# Fitting an antibody to the PUA domain of a tRNA transglycosylase

How do you grip a surface where aromatic rings and greasy side chains sit among charges and exposed loop backbone? A binder has to cover the nonpolar parts while compensating the polar groups for the water it displaces. That is the problem posed by the PUA domain of tRNA-guanine(15) transglycosylase from Methanococcus maripaludis.

The target sequence: KYRIVIDSSVEEYARAGKSVYSKFVKDCDPELRPFEEVLVVNSDDELLAYGTTILNGRELMEFDYGVAVTLRGGLK

The starting binder, an antibody Fv: VH: QVQLVQSGAEVKKPGASVKVSCKGSGYTFTDHLIHWVRQAPGQRLEWIGEIYPKDREAKYNQKFKGRVTLTVDISASTAYMELSSLRSEDTAVYYCARMEQGPTPRLDIWGQGTLVTVSS VL: DVVMTQSPLSLPVTPGEPASISCRSSQSLLTAAGLNYLNWYLQKPGQSPQLLIYGASNRASGVPDRFSGSGSGTDFTLKISRVEAEDVGVYYCMQALKAPFTFGQGTKVEIK

Computed backbone of the complex, before any changes:
């Protein structure tokens, strides 16, 4: 539930702790709210990073732009 | 500092194609989307599309579908816009612009513009 | 497409006087977190557009504090507290919520 799946093209950014933009969100729970703690994973469900949502779950799936998640830490 | 420098003005006949370049400097080219916007004389700004240099994936305004192609040359830190099957109504200044997304999306750095004139 | 509507389209001003420009969007630009995807640009004569305000109310780097933005959702305002000669040009609002990005018609501010 508290997972956001991101595009492979930005995995290295997530591992480095850089913010994830909505364009790169591939899947999430549509009922996520802003400012929720989430794990950021790739399509193989490997943990890349963790942080806090900025957009809600529907916005994450619908918006092409803006910060999706502010990351607190990445897993190199 | 951060800048986008575009290629020079072009004069084309109807039916031809034009390719405008946009060279970025002063920042990591692959970290930002490049957007293309045009402005016909006396008209409002009109969004053409955008490309993400890192994965080369482009998105287009459907108004231009089939006539515009966006590409990048990462090694030269340069984005390109090619518009084909030109018509007189394509006469405009064409801009590239860099997108900054945090905390909200905006076009923070613009190229100087490239005038494309289409006339018989 | 999101339609952006500005008023007025022409705004003659006397130097030192305030100016106010309205922008309306056909759809709300407000996110659930309370962020507005609305930007203001100034295009000075013969120049490319330059960013003035982002997120409805945040001044871009280097923009004088006489410029301020306000509003939320569908109604937004740009104010210039004391117009200077260097402020002449065309002001555009832009939505960045949904592609295609769309701009208002522009408001031409000129000295008179």
């Amino acid at each position: 539930k508290y997972r956001i799946v991101i595009d492979s093209s930005v995995e290295e950014y997530a591992r480095a702790g850089k913010s994830v933009y909505s364009k790169f969100v591939k899947d999430c729970d549509p009922e996520l709210r802003p400012f929720e703690e989430v794990l950021v994973v790739n399509s193989d469900d490997e943990l890349l990073a963790y942080g806090t949502t900025i957009l809600n779950g529907r916005e994450l799936m619908e918006f092409d732009y803006g910060v999706a998640v502010t990351l607190r830490g990445g897993l190199k | 500092q951060v800048q986008l420098v575009q290629s020079g003005a072009e004069v084309k006949k109807p039916g031809a194609s034009v390719k405008v370049s946009c060279k970025g400097s002063g920042y990591t080219f692959t970290d930002h989307l490049i957007h293309w916007v045009r402005q016909a004389p006396g008209q409002r700004l009109e969004w053409i599309g955008e490309i993400y240099p890192k994965d080369r994936e482009a998105k287009y305004n459907q108004k231009f579908k089939g006539r515009v192609t966006l590409t990048v040359d990462i090694s030269a830190s340069t984005a390109y816009m090619e518009l084909s099957s030109l018509r007189s109504e394509d006469t405009a200044v064409y801009y590239c612009a860099r997108m900054e997304q945090g905390p909200t999306p905006r076009l923070d750095i613009w190229g100087q513009g490239t005038l494309v004139t289409v006339s018989s | 497409d999101v339609v952006m509507t500005q008023s007025p389209l022409s705004l003659p001003v006397t130097p030192g006087e305030p100016a106010s420009i309205s922008c309306r969007s056909s759809q709300s630009l407000l996110t659930a977190a309370g962020l507005n995807y609305l930007n203001w640009y100034l295009q000075k004569p013969g120049q490319s557009p330059q960013l003035l305000i982002y997120g409805a109310s945040n001044r871009a780097s280097g923009v004088p504090d006489r410029f301020s933005g306000s509003g939320s959702g569908t109604d937004f305002t740009l104010k210039i507290s004391r117009v200077e000669a260097e402020d002449v040009g065309v002001y555009y609002c832009m939505q960045a919520l949904k592609a295609p990005f769309t701009f208002g018609q522009g408001t031409k501010v000129e000295i008179k």

All structures and binding effects here are computed, and none is measured. Numbering runs sequentially along each chain and follows no antibody scheme. Each step mutates the baseline, the best design so far, and is compared with it. Mutations carry forward only where stated.

## The central tyrosine and its surroundings

What is the binding outcome of heavy-chain D31Q + H35D + E50V? Predicted binding is severely impaired. In the baseline, heavy-chain D31 hydrogen-bonds to target Y13, while H35 and E50 press against target Y65, with E50 also hydrogen-bonding to it. The variant cannot be placed reliably, so disruption around Y65 is only a plausible explanation.

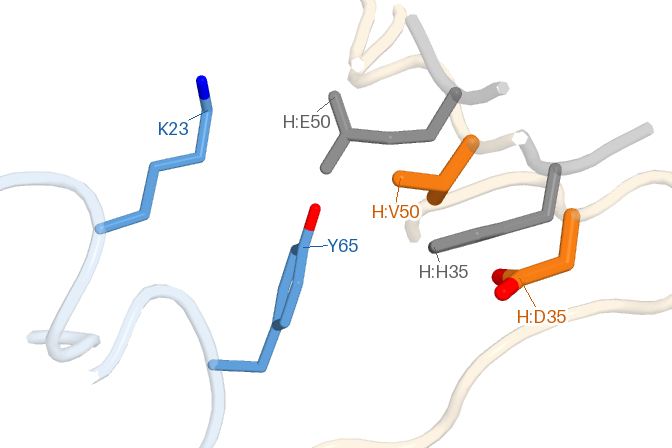
Heavy-chain E50V and H35D near target K23 and Y65, with old side chains gray, new ones orange and target residues blue. Only one of the repeated predictions is pictured each time, with dashes for its possible hydrogen bonds; only those that persist from model to model count as bonds in the text.

Is binding diminished by heavy-chain D55S + E100I with light-chain A33F? Yes, it is predicted to fall. Heavy-chain D55 sits near the like charge of target D7, and E100 grazes target Y21. Light-chain A33 rests against target P34 and F35, where a ring might crowd it, but there is no trustworthy structure to check.

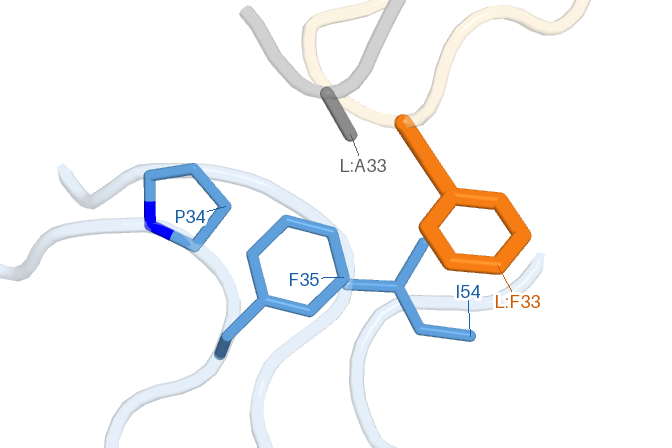
Light-chain A33F beside target P34, F35 and I54.

Does heavy-chain G102R with light-chain A32Y enhance binding? No, modelled binding drops. The arginine gains a hydrogen bond to target S19, and the tyrosine keeps alanine's contacts with target P34, N56 and E59. Elsewhere, heavy-chain H35 loses touch with target Y65, so the larger side chains may be shifting the central fit.

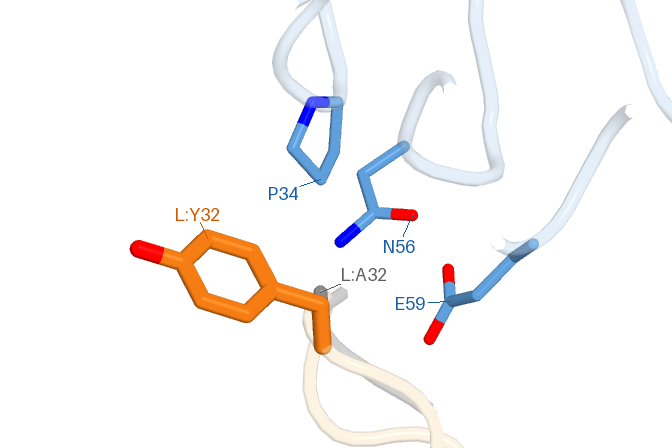
Light-chain A32Y with target P34, N56 and E59.

What does light-chain F101Y do to binding? It impairs predicted binding. The ring still meets target Y65, and the residue now touches and hydrogen-bonds to target D64. However, heavy-chain Q101 loses its bond to the backbone of target G66. Making room for a hydroxyl may cost more than the new bond returns.

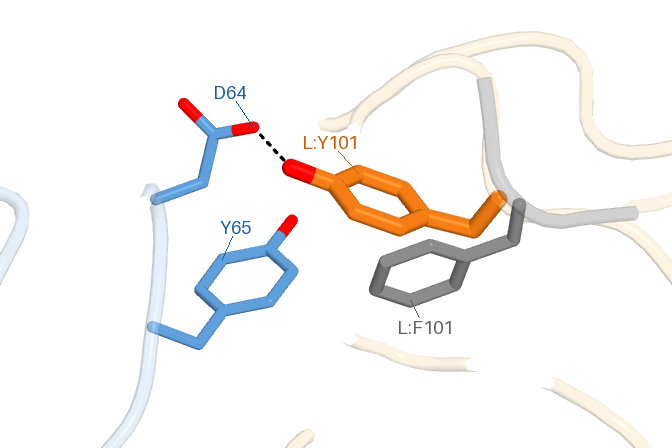
Light-chain F101Y next to target D64 and Y65.

Is binding diminished by heavy-chain L33E with light-chain A32N + A33F? Yes, sharply, in the prediction. Heavy-chain L33 lies just within reach of target K23 and Y65, and both light-chain alanines touch target P34. No reliable arrangement emerges for the variant, leaving the added charge and the added bulk both under suspicion.

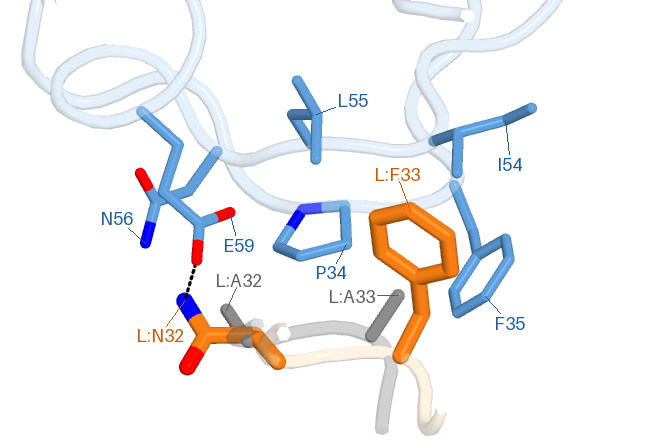
Light-chain A32N and A33F among target P34, F35, N56 and E59.

## The flanks of the interface

Does heavy-chain Y52F + E57K with light-chain A32S enhance binding? Yes, predicted binding improves, and this becomes the baseline. Serine keeps alanine's contacts and adds hydrogen bonds to target E59 and the N56 backbone, a good use of a small hydroxyl. Heavy-chain F52 stays on target F24 and trades K23 for V10. Heavy-chain position 57 only brushes the target, at K23 before and D7 after. The step does not separate their contributions.

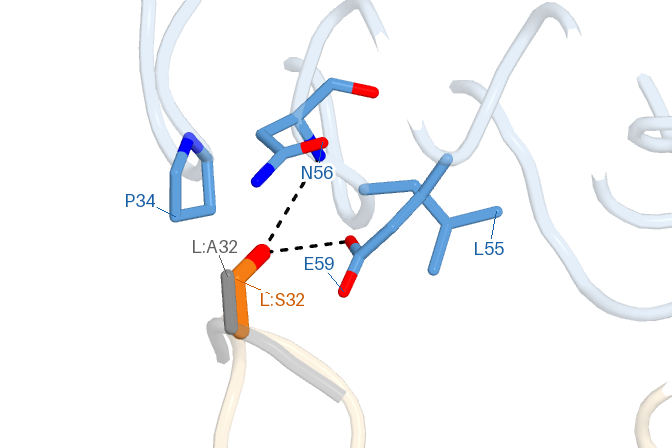
Light-chain A32S with target P34, L55, N56 and E59.

What is the outcome of heavy-chain G102E with light-chain L35F? Predicted binding improves greatly, and both mutations join the baseline. Where glycine hardly reaches the target, glutamate hydrogen-bonds to target S19 and lies against V67. The phenylalanine settles on target I54, which leucine only skims. Either or both may help by filling loose edges.

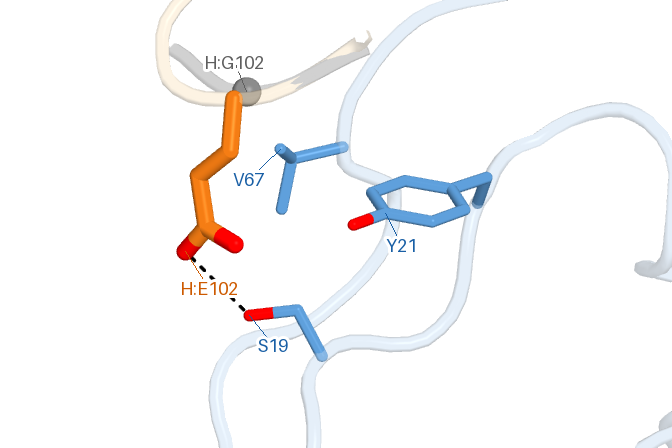
Heavy-chain G102E near target S19, Y21 and V67.

Is binding diminished in the heavy-chain F52Y + K54G + Q101E variant? Yes, it is computed to weaken. E101 preserves glutamine's contacts with target Y21 and G66, but Y52 loses target V10. Glycine gives up lysine's salt bridge to target E12 and its packing against Y13, a likely cost though not an isolated one.

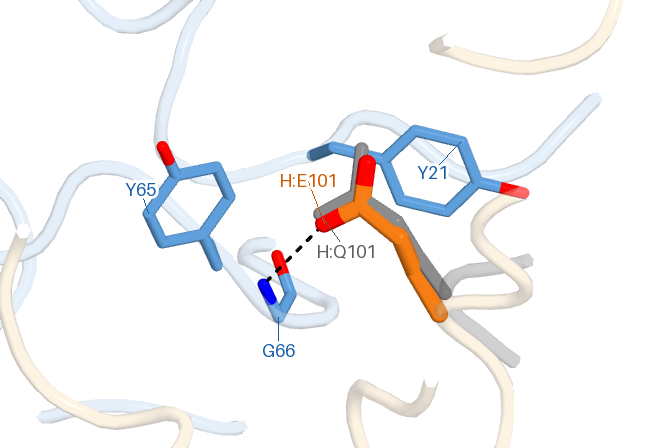
Heavy-chain Q101E with target Y21, Y65 and G66.

Does heavy-chain F52W enhance binding? No, predicted binding is about the same, and F52 stays. Tryptophan holds target F24 and touches Y13 in place of V10, while heavy-chain E50 loses its hydrogen bond to target Y65. This patch seems to accept a larger ring without rewarding it.

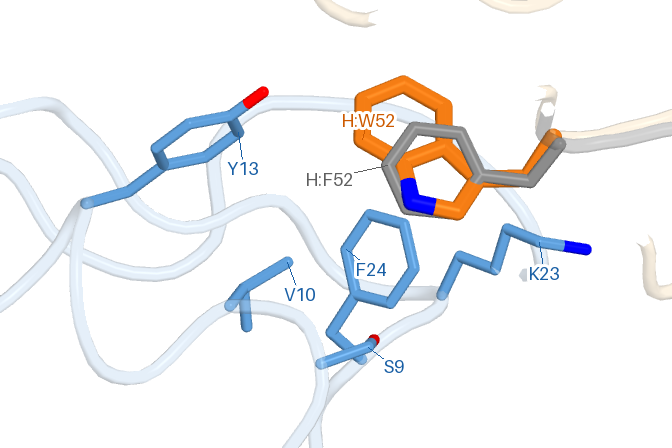
Heavy-chain F52W among target V10, Y13 and F24.

## The light-chain loops and their heavy-chain partners

How does light-chain S32A + Y37F + A99L affect binding? Modelled binding is impaired. Alanine forfeits serine's side-chain hydrogen bonds to target N56 and E59, while F37 still covers target G66. Leucine reaches target Y65, but the backbone bond from position 99 to target D64 disappears. The extra packing apparently fails to replace the polar contacts.

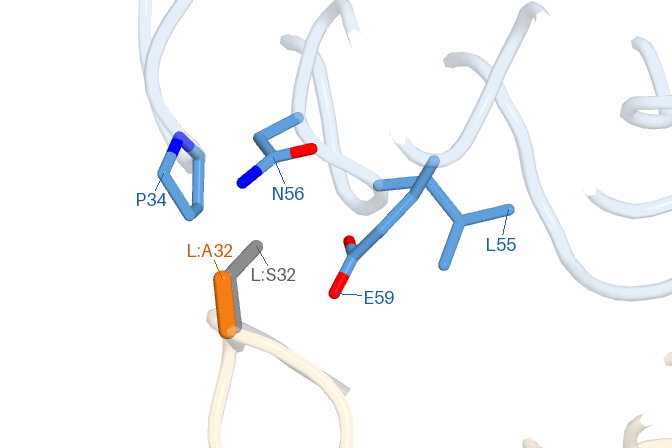
Light-chain S32A beside target P34, L55, N56 and E59.

Is binding diminished by heavy-chain P105Q with light-chain A33Y + Y37T? Yes, the predicted loss is large. In the baseline, heavy-chain P105 covers target Y65 and G66, light-chain Y37 also meets G66, and light-chain A33 nestles against target F35 and I54. The variant has no dependable bound structure, so the cause remains open.

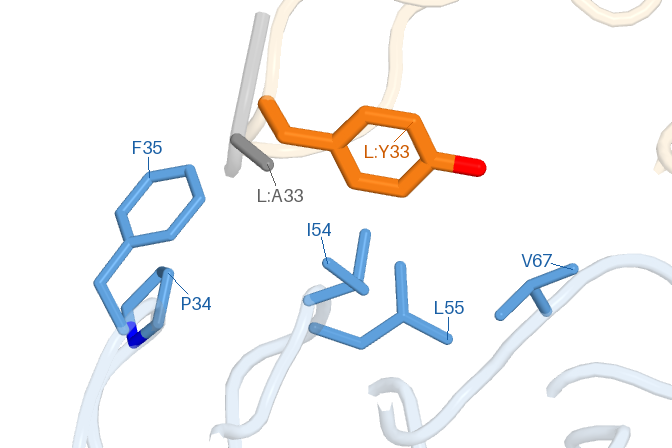
Light-chain A33Y near target P34, F35 and I54.

Does heavy-chain H35V with light-chain A33F + K98F enhance binding? No, computed binding falls steeply. Valine loses histidine's contact with target Y65, while F98 keeps lysine's contact with target F63. Light-chain F33 still touches target F35 and I54, but its neighbour, light-chain F35, comes off I54. The two binder rings may compete for space.

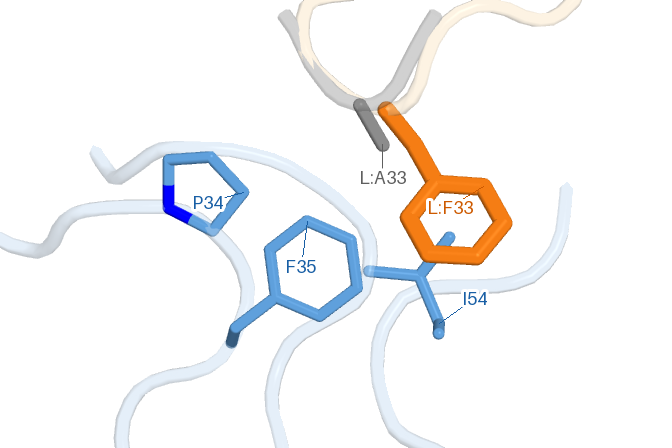
Light-chain A33F with target P34, F35 and I54.

What is the outcome of heavy-chain K54T with light-chain A99K? Predicted binding weakens. Threonine keeps contact with target Y13 but cannot form the salt bridge to E12. The new lysine pairs with target D64, yet heavy-chain K59 loses its own bridge to that residue. A salt bridge that merely replaces another may add little.

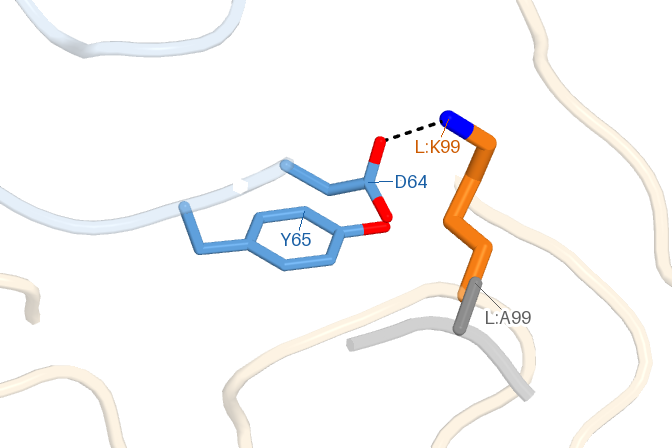
Light-chain A99K next to target D64 and Y65.

Is binding diminished in the light-chain A99H variant? Yes, it is predicted to be far weaker. Alanine offers a backbone hydrogen bond to target D64, whereas histidine touches and hydrogen-bonds to both D64 and Y65. Those contacts do not explain the loss. Crowding may contribute, as may heavy-chain K59 now lying near the like charge of target K23.

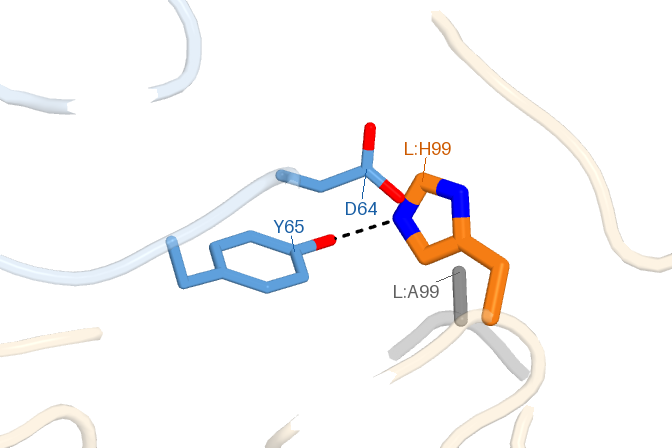
Light-chain A99H beside target D64 and Y65.

Does heavy-chain D31Y with light-chain T31W + A33N enhance binding? No, modelled binding is greatly reduced. Tyrosine swaps a hydrogen bond to target Y13 for one to the S19 backbone and spreads over Y13, K18 and Y21. Light-chain position 31 moves from target L55 to E59 and F63, and asparagine bonds to the backbone of target I54. Meanwhile, heavy-chain H35 leaves target Y65 and heavy-chain L33 leaves target K23, suggesting that the edges gain at the centre's expense.

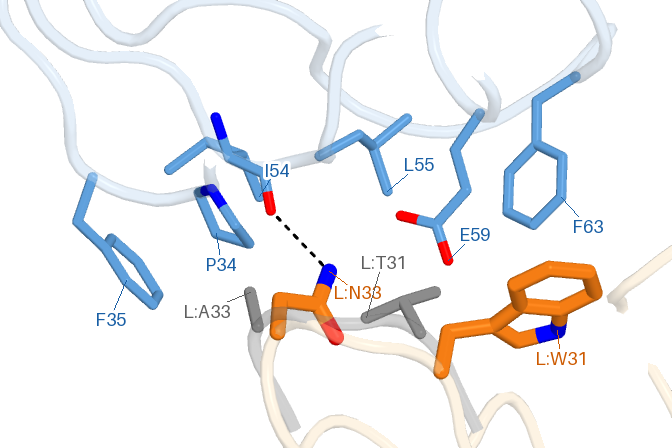
Light-chain A33N and T31W among target F35, I54, L55, E59 and F63.

## The pocket around target Y65

What does light-chain F101I do to binding? It improves predicted binding and enters the baseline. Isoleucine touches target Y65 as phenylalanine does. Nearby, light-chain L97 gains a backbone-to-backbone hydrogen bond with target D64, and light-chain K98 leans on the same residue. The smaller side chain may let this loop sit closer.

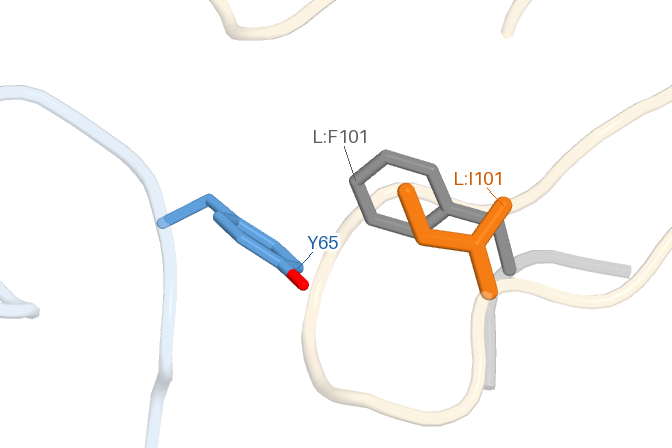
Light-chain F101I with target Y65.

Is binding diminished by heavy-chain E50G + K54R + M99F? Yes, by a wide predicted margin. Arginine retains the salt bridge to target E12, and phenylalanine, like methionine, meets target Y65. Glycine, however, removes a salt bridge to target K23 along with packing and a hydrogen bond to Y65. That looks the likeliest cause, although it is not tested alone.

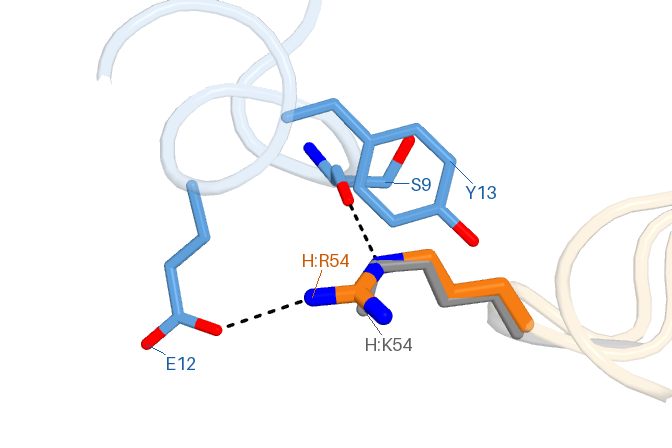
Heavy-chain K54R near target S9, E12 and Y13.

## The loops at the rim

Does light-chain A33S enhance binding? No, computed binding is essentially unaltered, so A33 stays. Serine fits against target F35 and I54 as alanine does and adds a hydrogen bond to the I54 backbone. Light-chain K98 loses a salt bridge to target E62, which may offset any gain.

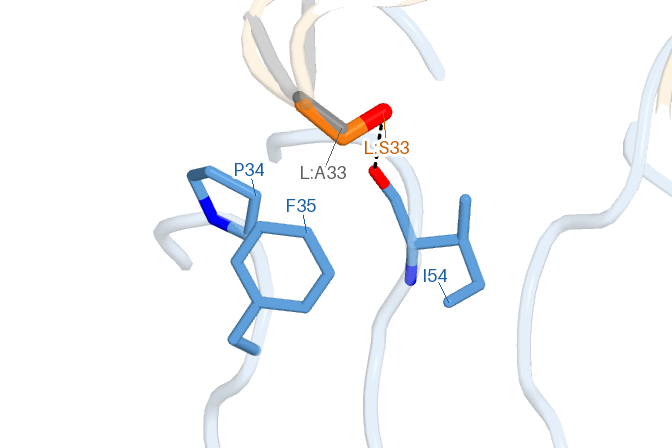
Light-chain A33S beside target P34, F35 and I54.

What is the outcome of heavy-chain E102D with light-chain L97I? Predicted binding is about unchanged, and the baseline stands. Glutamate, which in this baseline touches and hydrogen-bonds to target Y21, gives way to a shorter acid that keeps only target V67. Isoleucine preserves leucine's contacts with target F63 and D64. The Y21 bond appears dispensable in this combination.

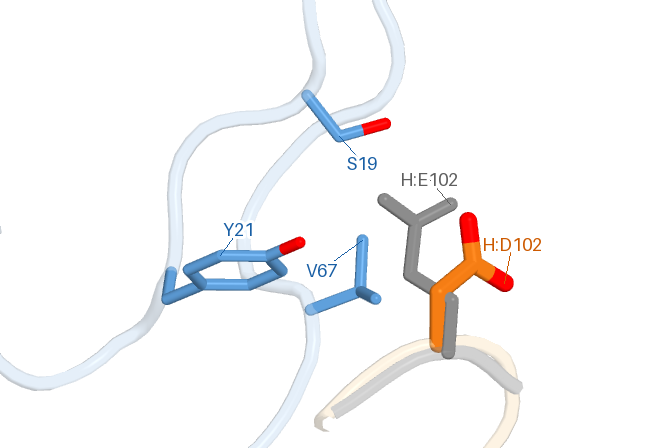
Heavy-chain E102D with target S19, Y21 and V67.

## The whole interface

The best design overall carries heavy-chain Y52F + E57K + G102E and light-chain A32S + L35F + F101I. It is predicted to bind far better than the start, with a confidently modelled interface.

Its sequence: VH: QVQLVQSGAEVKKPGASVKVSCKGSGYTFTDHLIHWVRQAPGQRLEWIGEIFPKDRKAKYNQKFKGRVTLTVDISASTAYMELSSLRSEDTAVYYCARMEQEPTPRLDIWGQGTLVTVSS VL: DVVMTQSPLSLPVTPGEPASISCRSSQSLLTSAGFNYLNWYLQKPGQSPQLLIYGASNRASGVPDRFSGSGSGTDFTLKISRVEAEDVGVYYCMQALKAPITFGQGTKVEIK

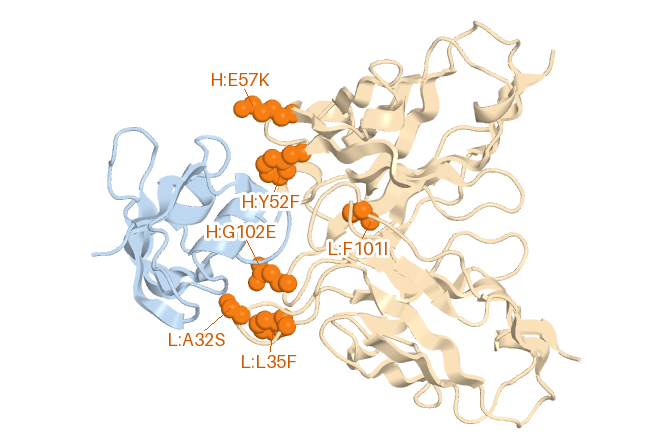
The final complex, with the target pale blue, the binder pale orange and side chains that differ from the start as orange spheres.

The predictions favor a snug enclosure for target Y65. Heavy-chain H35, M99 and P105 supply packing, and heavy-chain E50 supplies an acid that pairs with both the tyrosine and target K23. At light-chain 101, isoleucine does better than either aromatic tried. Light-chain 99 does best as alanine, with its backbone bonded to target D64.

Around that centre, they favor an aromatic ring at heavy-chain 52 against target F24, and lysines at heavy-chain 54 and 59 facing target E12 and D64. They also favor a small hydroxyl at light-chain 32 for target N56 and E59, a phenylalanine at light-chain 35 over target I54, and either acid at heavy-chain 102 beside target V67, though these gains come only in combinations.

They argue against enlarging light-chain 99 or stripping away heavy-chain H35 and E50. They also caution against going beyond alanine or serine at light-chain 33, where every larger residue appears in a combination with weaker predicted binding. Above all, they favor preserving the fit around target Y65 over collecting extra contacts with bulky side chains.